Interviewer: The target is an aryl-sulfate sulfotransferase from Alphaproteobacteria.

Target sequence: MLKKRSFTIQGHRTSVALEPEFWAAFDEAVAHDRITPTGWITQLDEARSTPLASAIRVELLRRAGLKLKQVQPDQ

Starting nanobody: EVQLVESGGGLVQPGRSLTLSCAASGFTIEHLVMGWYRQAPGKQRELVAAILSDITDYADSVKGRFTISRDNAKNSIYLQMNSLRPEDTALYYCAAYNFRTGSGYWGQGTQVTVSS

Predicted structure:
Amino acid sequence: MLKKRSFTIQGHRTSVALEPEFWAAFDEAVAHDRITPTGWITQLDEARSTPLASAIRVELLRRAGLKLKQVQPDQ
Amino acid sequence: EVQLVESGGGLVQPGRSLTLSCAASGFTIEHLVMGWYRQAPGKQRELVAAILSDITDYADSVKGRFTISRDNAKNSIYLQMNSLRPEDTALYYCAAYNFRTGSGYWGQGTQVTVSS
């Protein structure tokens, strides 16, 4: 089930709908980068070549892959 | 008990295919980041493929040849490996990450050897 959050990006009101697991990943990424949620999305929106929600999902998954590499249990 | 168990590794000739499987027990994978990683001797462990919901990501070196998939009913992920090369030789690990708990889980690995 998608959940919607709204942001004002460069003067435009934009709604983003993501799965809850992607919102959890987003919250972690925003906290890690120490910027505002809108700031995080604005940076990605400026760089993207794909629809915004898709670009967000791909970036969050890329970050998750790197994060998981660093979180290893003891052998 | 929480486990990830990989299977399907083996010795194959270059150009052939293998399917790796990873079954999870003790937790549900549906809402977790799942991934395949590999480690060749003398190299660092690298991401091969990851999946969350319907979104996938691949290392450039395997894009177009490998496909990750998830079957929630079987609580398992798979890696279809086509057009295998000697450079794909590695120990392949299944891994899971939960953003809500910060927990990561790793399997013990399955060996893939691509050689004449």

All structures and outcomes here are computed predictions, not measurements.

Numbering each chain sequentially, what happens with threonine in place of the binder's Ile55 and alanine in place of Gly104?

Designer: The pair is predicted to be beneficial and becomes the current lead. In CDR2, the smaller threonine keeps isoleucine's contacts with target Phe22, Arg57, Val58 and Leu61. In CDR3, glycine only grazes target Leu68, while alanine's methyl reaches Val71. Either substitution could be responsible.

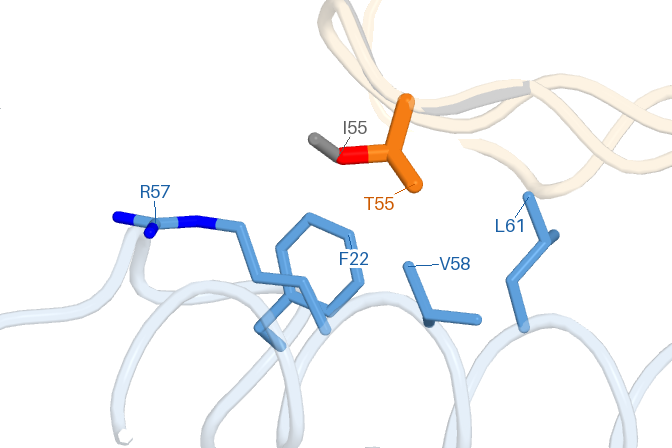
Threonine (orange) in place of Ile55 (gray), with target Phe22, Arg57, Val58 and Leu61 (blue). In every panel, a dashed line is a polar contact in that particular model; the discussion ignores those that don't recur across predictions.

Interviewer: What about tyrosine in place of the binder's Asp57, with aspartate in place of Ala104?

Designer: That is predicted to be neutral, so the lead stays. Tyrosine adds target Arg62 to the Leu61 contact, and aspartate adds Leu68 to Val71, without evident benefit.

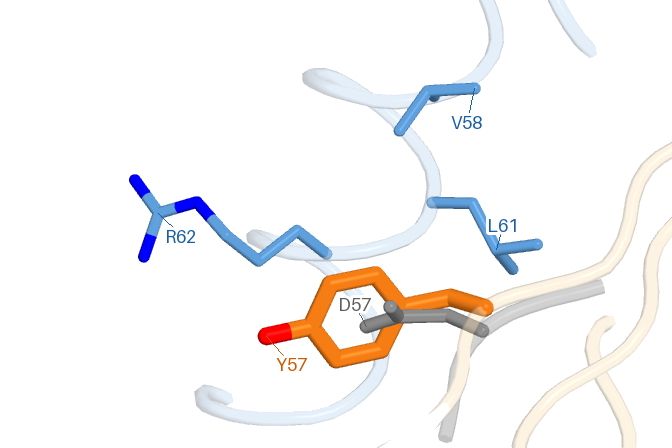
Tyrosine in place of Asp57, near target Val58, Leu61 and Arg62.

Interviewer: And methionine in place of Phe99, in CDR3?

Designer: It scores level with the current lead and is set aside. The flexible chain keeps target Ala25 and Ala64 but gives up the ring's contacts with Ala24 and Glu28, suggesting the ring is dispensable.

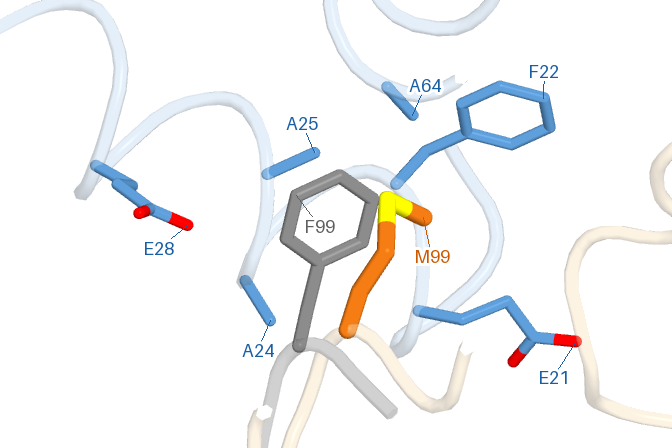
Methionine in place of Phe99, near target Ala24, Ala25, Glu28 and Ala64.

Interviewer: Glutamate in place of Thr55, with valine in place of Phe99?

Designer: The mutant is predicted to be tolerated, without displacing the lead. Despite its charge, glutamate meets the same target residues as threonine. The shorter valine retains target Ala24, Ala25 and Glu28 but loses Ala64.

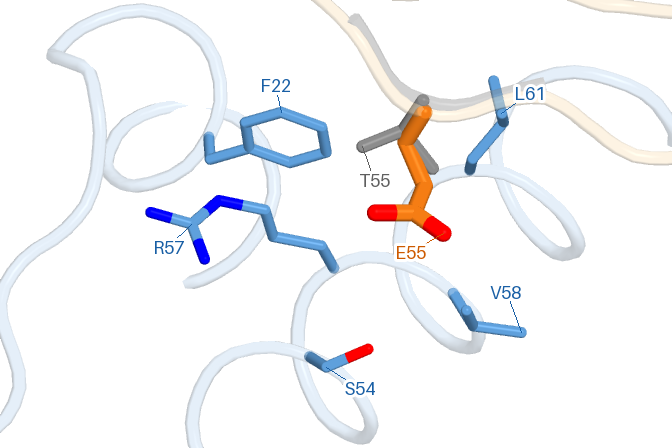
Glutamate in place of Thr55, beside target Phe22, Arg57, Val58 and Leu61.

Interviewer: How does isoleucine in place of Phe99 fare?

Designer: It is predicted to boost binding and is carried forward. Isoleucine keeps target Ala24, Ala25 and Ala64 while dropping Glu28. A branched hydrocarbon plausibly suits this alanine patch, which methionine and valine each cover only partly. The gain comes despite binder Tyr97 losing hydrogen bonds to target Glu28 and Lys67.

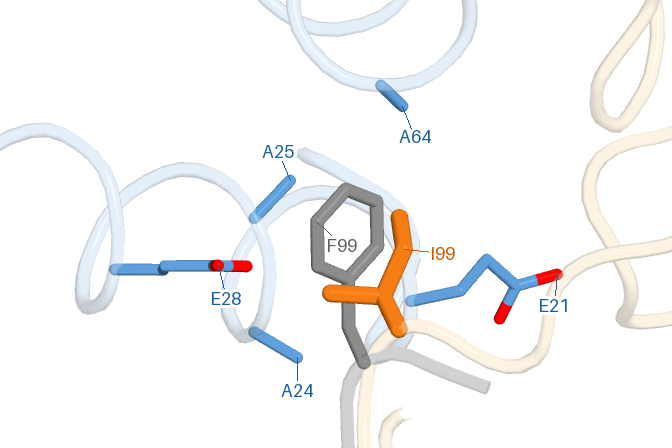
Isoleucine in place of Phe99, with target Ala24, Ala25, Glu28 and Ala64.

Interviewer: What of aspartate in place of Thr56, plus isoleucine in place of Ala104?

Designer: This mutant scores below the current lead and is dropped. Either residue at 56 hardly reaches target Leu61, while isoleucine adds Leu68 to the Val71 contact. Binder Trp106 loses target Lys69. The added bulk or the new charge could be the cost.

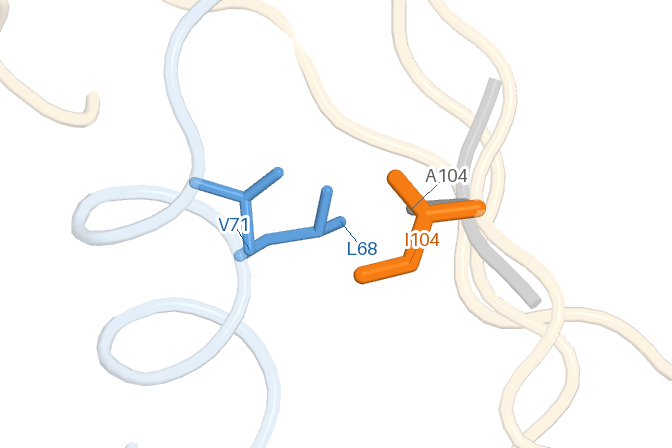
Isoleucine in place of Ala104, beside target Leu68 and Val71.

Interviewer: Within CDR2, tyrosine in place of Ala50 and valine in place of Thr55?

Designer: They are predicted to be strongly deleterious. Both positions keep their partners, but binder Leu47 loses target Gly65, and binder Asp57 loses Leu61. Valine is about threonine's size, so crowding by tyrosine against target Leu61 seems likelier, though it isn't isolated.

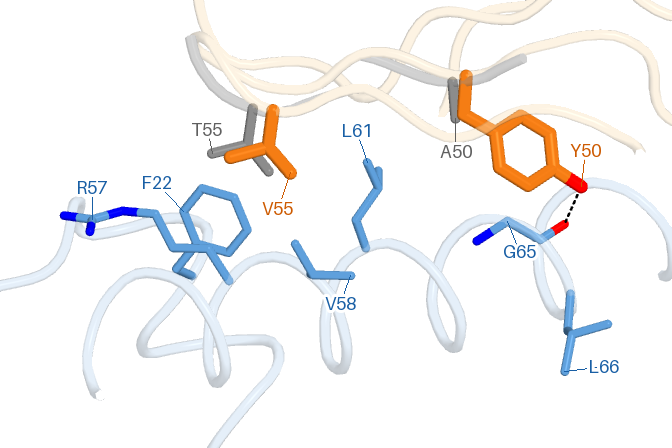
Tyrosine in place of Ala50 and valine in place of Thr55, near target Phe22, Leu61 and Gly65.

Interviewer: In CDR3, valine in place of Ala95 and leucine in place of Tyr97?

Designer: That scores far below the current lead. Both still touch target Leu68, but position 97 trades Lys67 for Ala64, and binder Ala104 loses target Val71. The branched side chains may fit less well around Leu68.

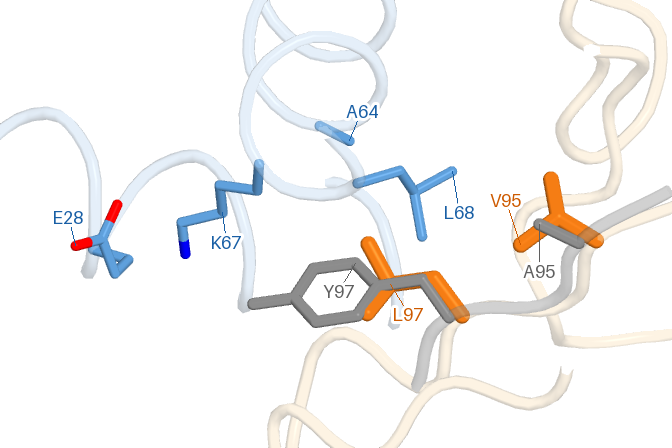
Valine in place of Ala95 and leucine in place of Tyr97, with target Ala64, Lys67 and Leu68.

Interviewer: Take isoleucine in place of Leu52 and methionine in place of Ala104.

Designer: Together they are predicted to diminish binding sharply. Isoleucine adds target Leu61, and methionine adds Lys67 and Leu68. However, binder Ser53 and Thr55 lose target Glu19 and Phe22 respectively, so the new contacts may come at the expense of existing ones.

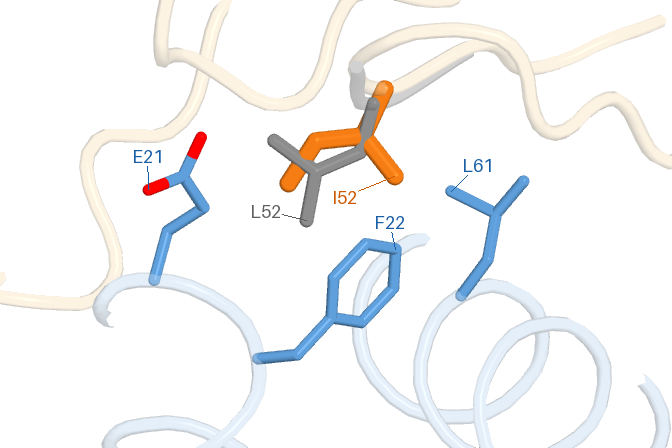
Isoleucine in place of Leu52, beside target Glu21, Phe22 and Leu61.

Interviewer: And tryptophan in place of the binder's Asp57?

Designer: The prediction is neutral, and aspartate stays. Both lie against target Leu61 and Arg62, so there seems to be room for a large ring but no reward.

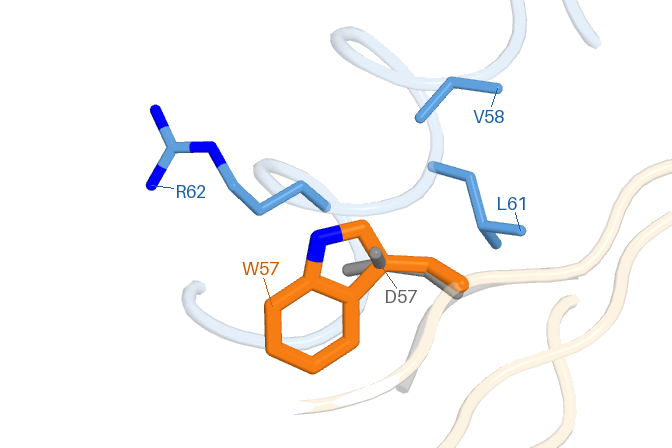
Tryptophan in place of Asp57, near target Val58, Leu61 and Arg62.

Interviewer: What does tyrosine in place of Ala96 do?

Designer: It is predicted to be severely damaging. Either residue only skims target Leu68, yet framework residues Arg45 and Trp106 both stop resting against target Gln72. The bulk may disturb the nanobody's own packing, affecting the interface indirectly.

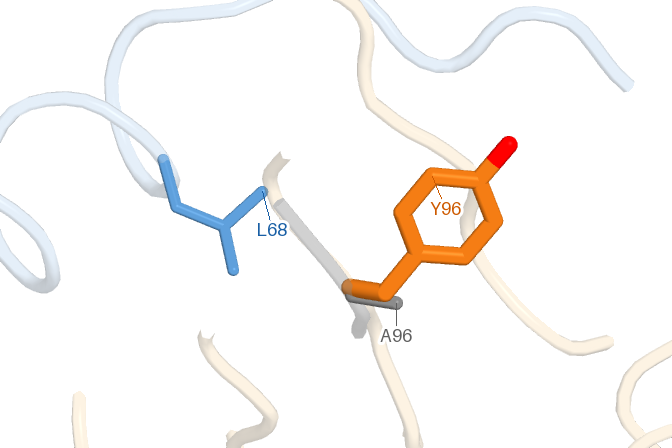
Tyrosine in place of Ala96, with target Leu68.

Interviewer: Phenylalanine in place of Tyr97, with valine in place of Ile99?

Designer: The pair is predicted to be tolerated, leaving the lead unchanged. Phenylalanine keeps target Lys67 and Leu68, suggesting tyrosine's hydroxyl matters little. Valine holds target Ala24 and Ala25 but misses Ala64.

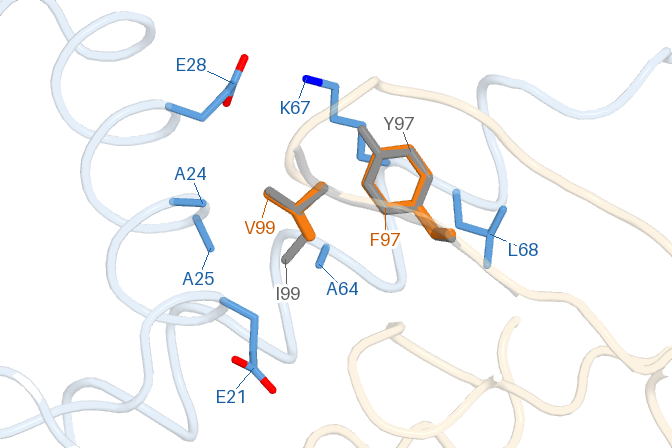
Phenylalanine in place of Tyr97 and valine in place of Ile99, near target Ala24, Ala25, Lys67 and Leu68.

Interviewer: How about phenylalanine in place of Leu52?

Designer: It scores about the same, so leucine remains. The ring keeps target Glu21 and Phe22 and extends to Glu19, while binder Leu47 loses target Gly65, perhaps an even trade.

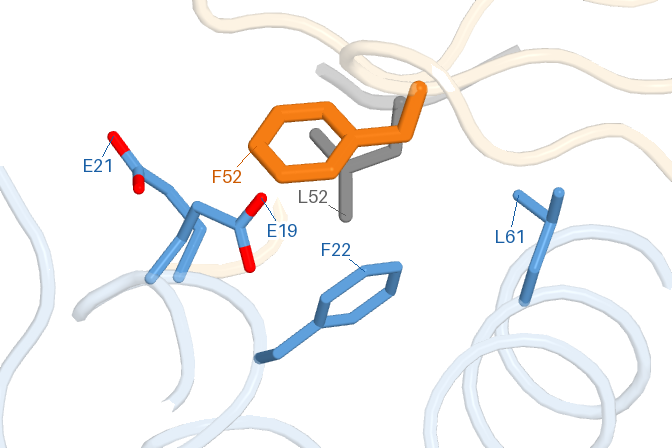
Phenylalanine in place of Leu52, beside target Glu19, Glu21 and Phe22.

Interviewer: And leucine in place of Ile51, with phenylalanine in place of Ser53?

Designer: This mutant is predicted to be advantageous and becomes the current lead. Position 51 remains marginal to the interface. Phenylalanine gives up serine's hydrogen bond to target Glu19 but spreads across Glu19, Glu21 and Phe22, and binder Arg45 gains a backbone hydrogen bond to target Lys69. The ring's broader coverage is a plausible cause, though leucine may contribute.

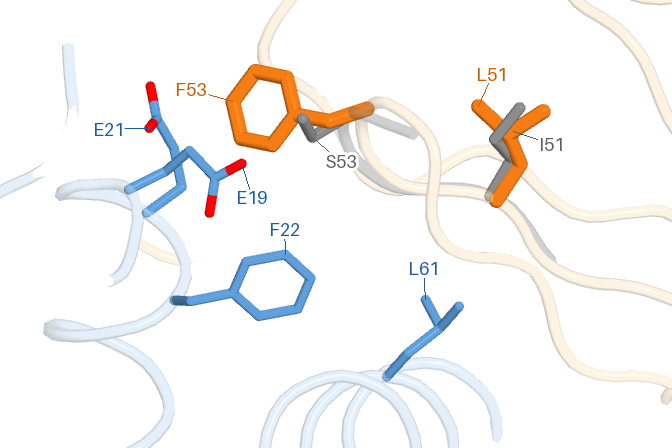
Leucine in place of Ile51 and phenylalanine in place of Ser53, with target Glu19, Glu21, Phe22 and Leu61.

Interviewer: What about arginine in place of Ala50 and valine in place of Thr56?

Designer: They score far below the current lead. The binder cannot be placed reliably, so no new contacts explain it. A long, charged arginine may not fit where alanine meets target Leu61.

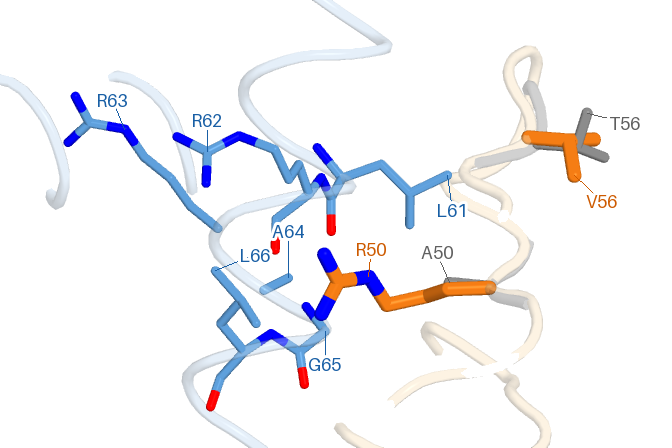
Arginine in place of Ala50 and valine in place of Thr56, laid onto the earlier pose near target Leu61 and Gly65.

Interviewer: Proline in place of the binder's Asp57, with alanine in place of Tyr97?

Designer: Predicted binding is greatly diminished. The nanobody sits differently: position 57 moves from target Leu61 to Val71, and 97 leaves Ala64, Lys67 and Leu68 for Leu66. Either losing the ring or constraining the backbone could cause that.

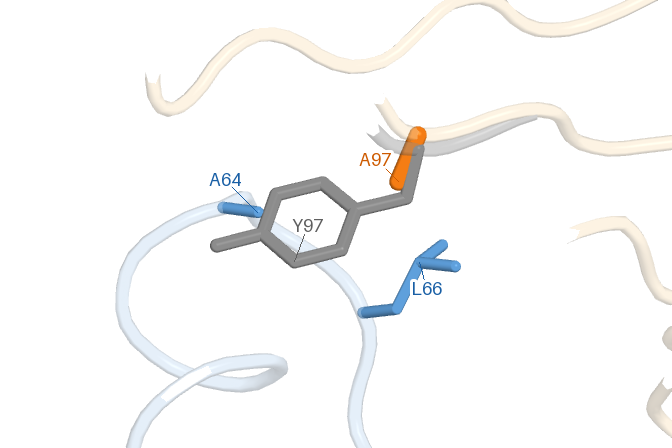
Alanine in place of Tyr97, with the old binder laid onto the new pose near target Ala64 and Leu66.

Interviewer: And leucine in place of both Thr55 and Ala96?

Designer: That is predicted to be highly deleterious. Their own contacts are unchanged, but binder Val33 loses target Leu61, and Arg45 loses its backbone hydrogen bond to target Lys69. Given the tyrosine result, bulk at 96 is the likelier cause.

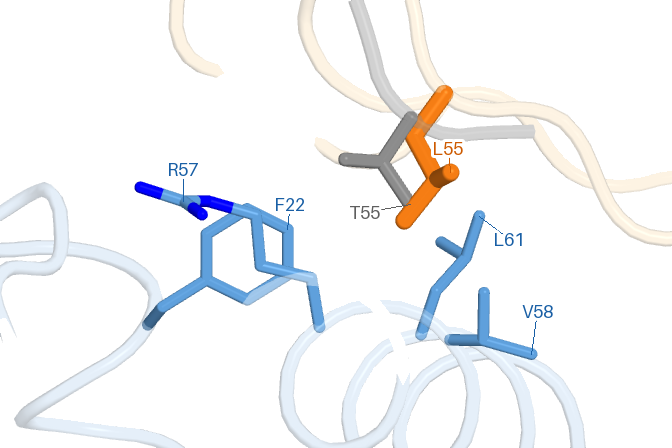
Leucine in place of Thr55, beside target Phe22, Arg57, Val58 and Leu61.

Interviewer: Which design comes out best?

Designer: The one carrying Leu51, Phe53, Thr55, Ile99 and Ala104. It scores far above the start, with a confidently predicted interface.

Its sequence: EVQLVESGGGLVQPGRSLTLSCAASGFTIEHLVMGWYRQAPGKQRELVAALLFDTTDYADSVKGRFTISRDNAKNSIYLQMNSLRPEDTALYYCAAYNIRTGSAYWGQGTQVTVSS

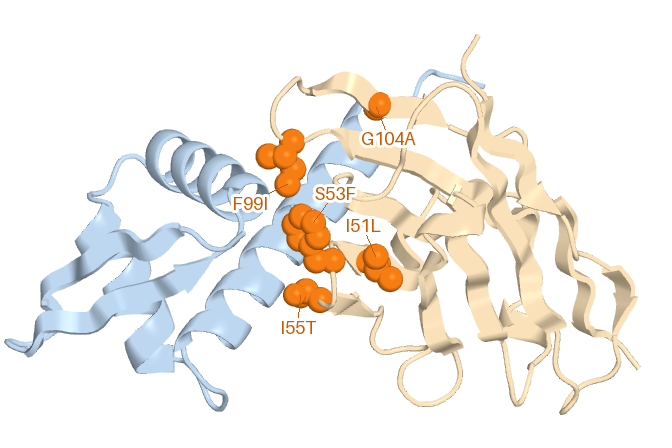
The final complex, with the target pale blue, the binder pale orange and changed side chains as orange spheres.

Interviewer: So what does this target want from a binder?

Designer: The predictions favor closely fitted, largely nonpolar coverage of its helices. In CDR2, that means leucine or phenylalanine at 52 and a ring at 53 against target Phe22, with a modest side chain such as threonine at 55 beside Val58 and Leu61. In CDR3, they favor isoleucine at 99 on the target's alanine patch, an aromatic at 97 against Lys67 and Leu68, and alanine at 104 by Val71. The binder's His31, Tyr37 and Arg45 supply hydrogen bonds and Trp106 adds packing, though none is varied here.

They disfavor mutants that enlarge the binder's alanines at 50, 95 or 96, although only 96 is changed alone. Rings at binder position 57 and larger residues at 104 bring no predicted gain, so fit appears to matter more than added contact.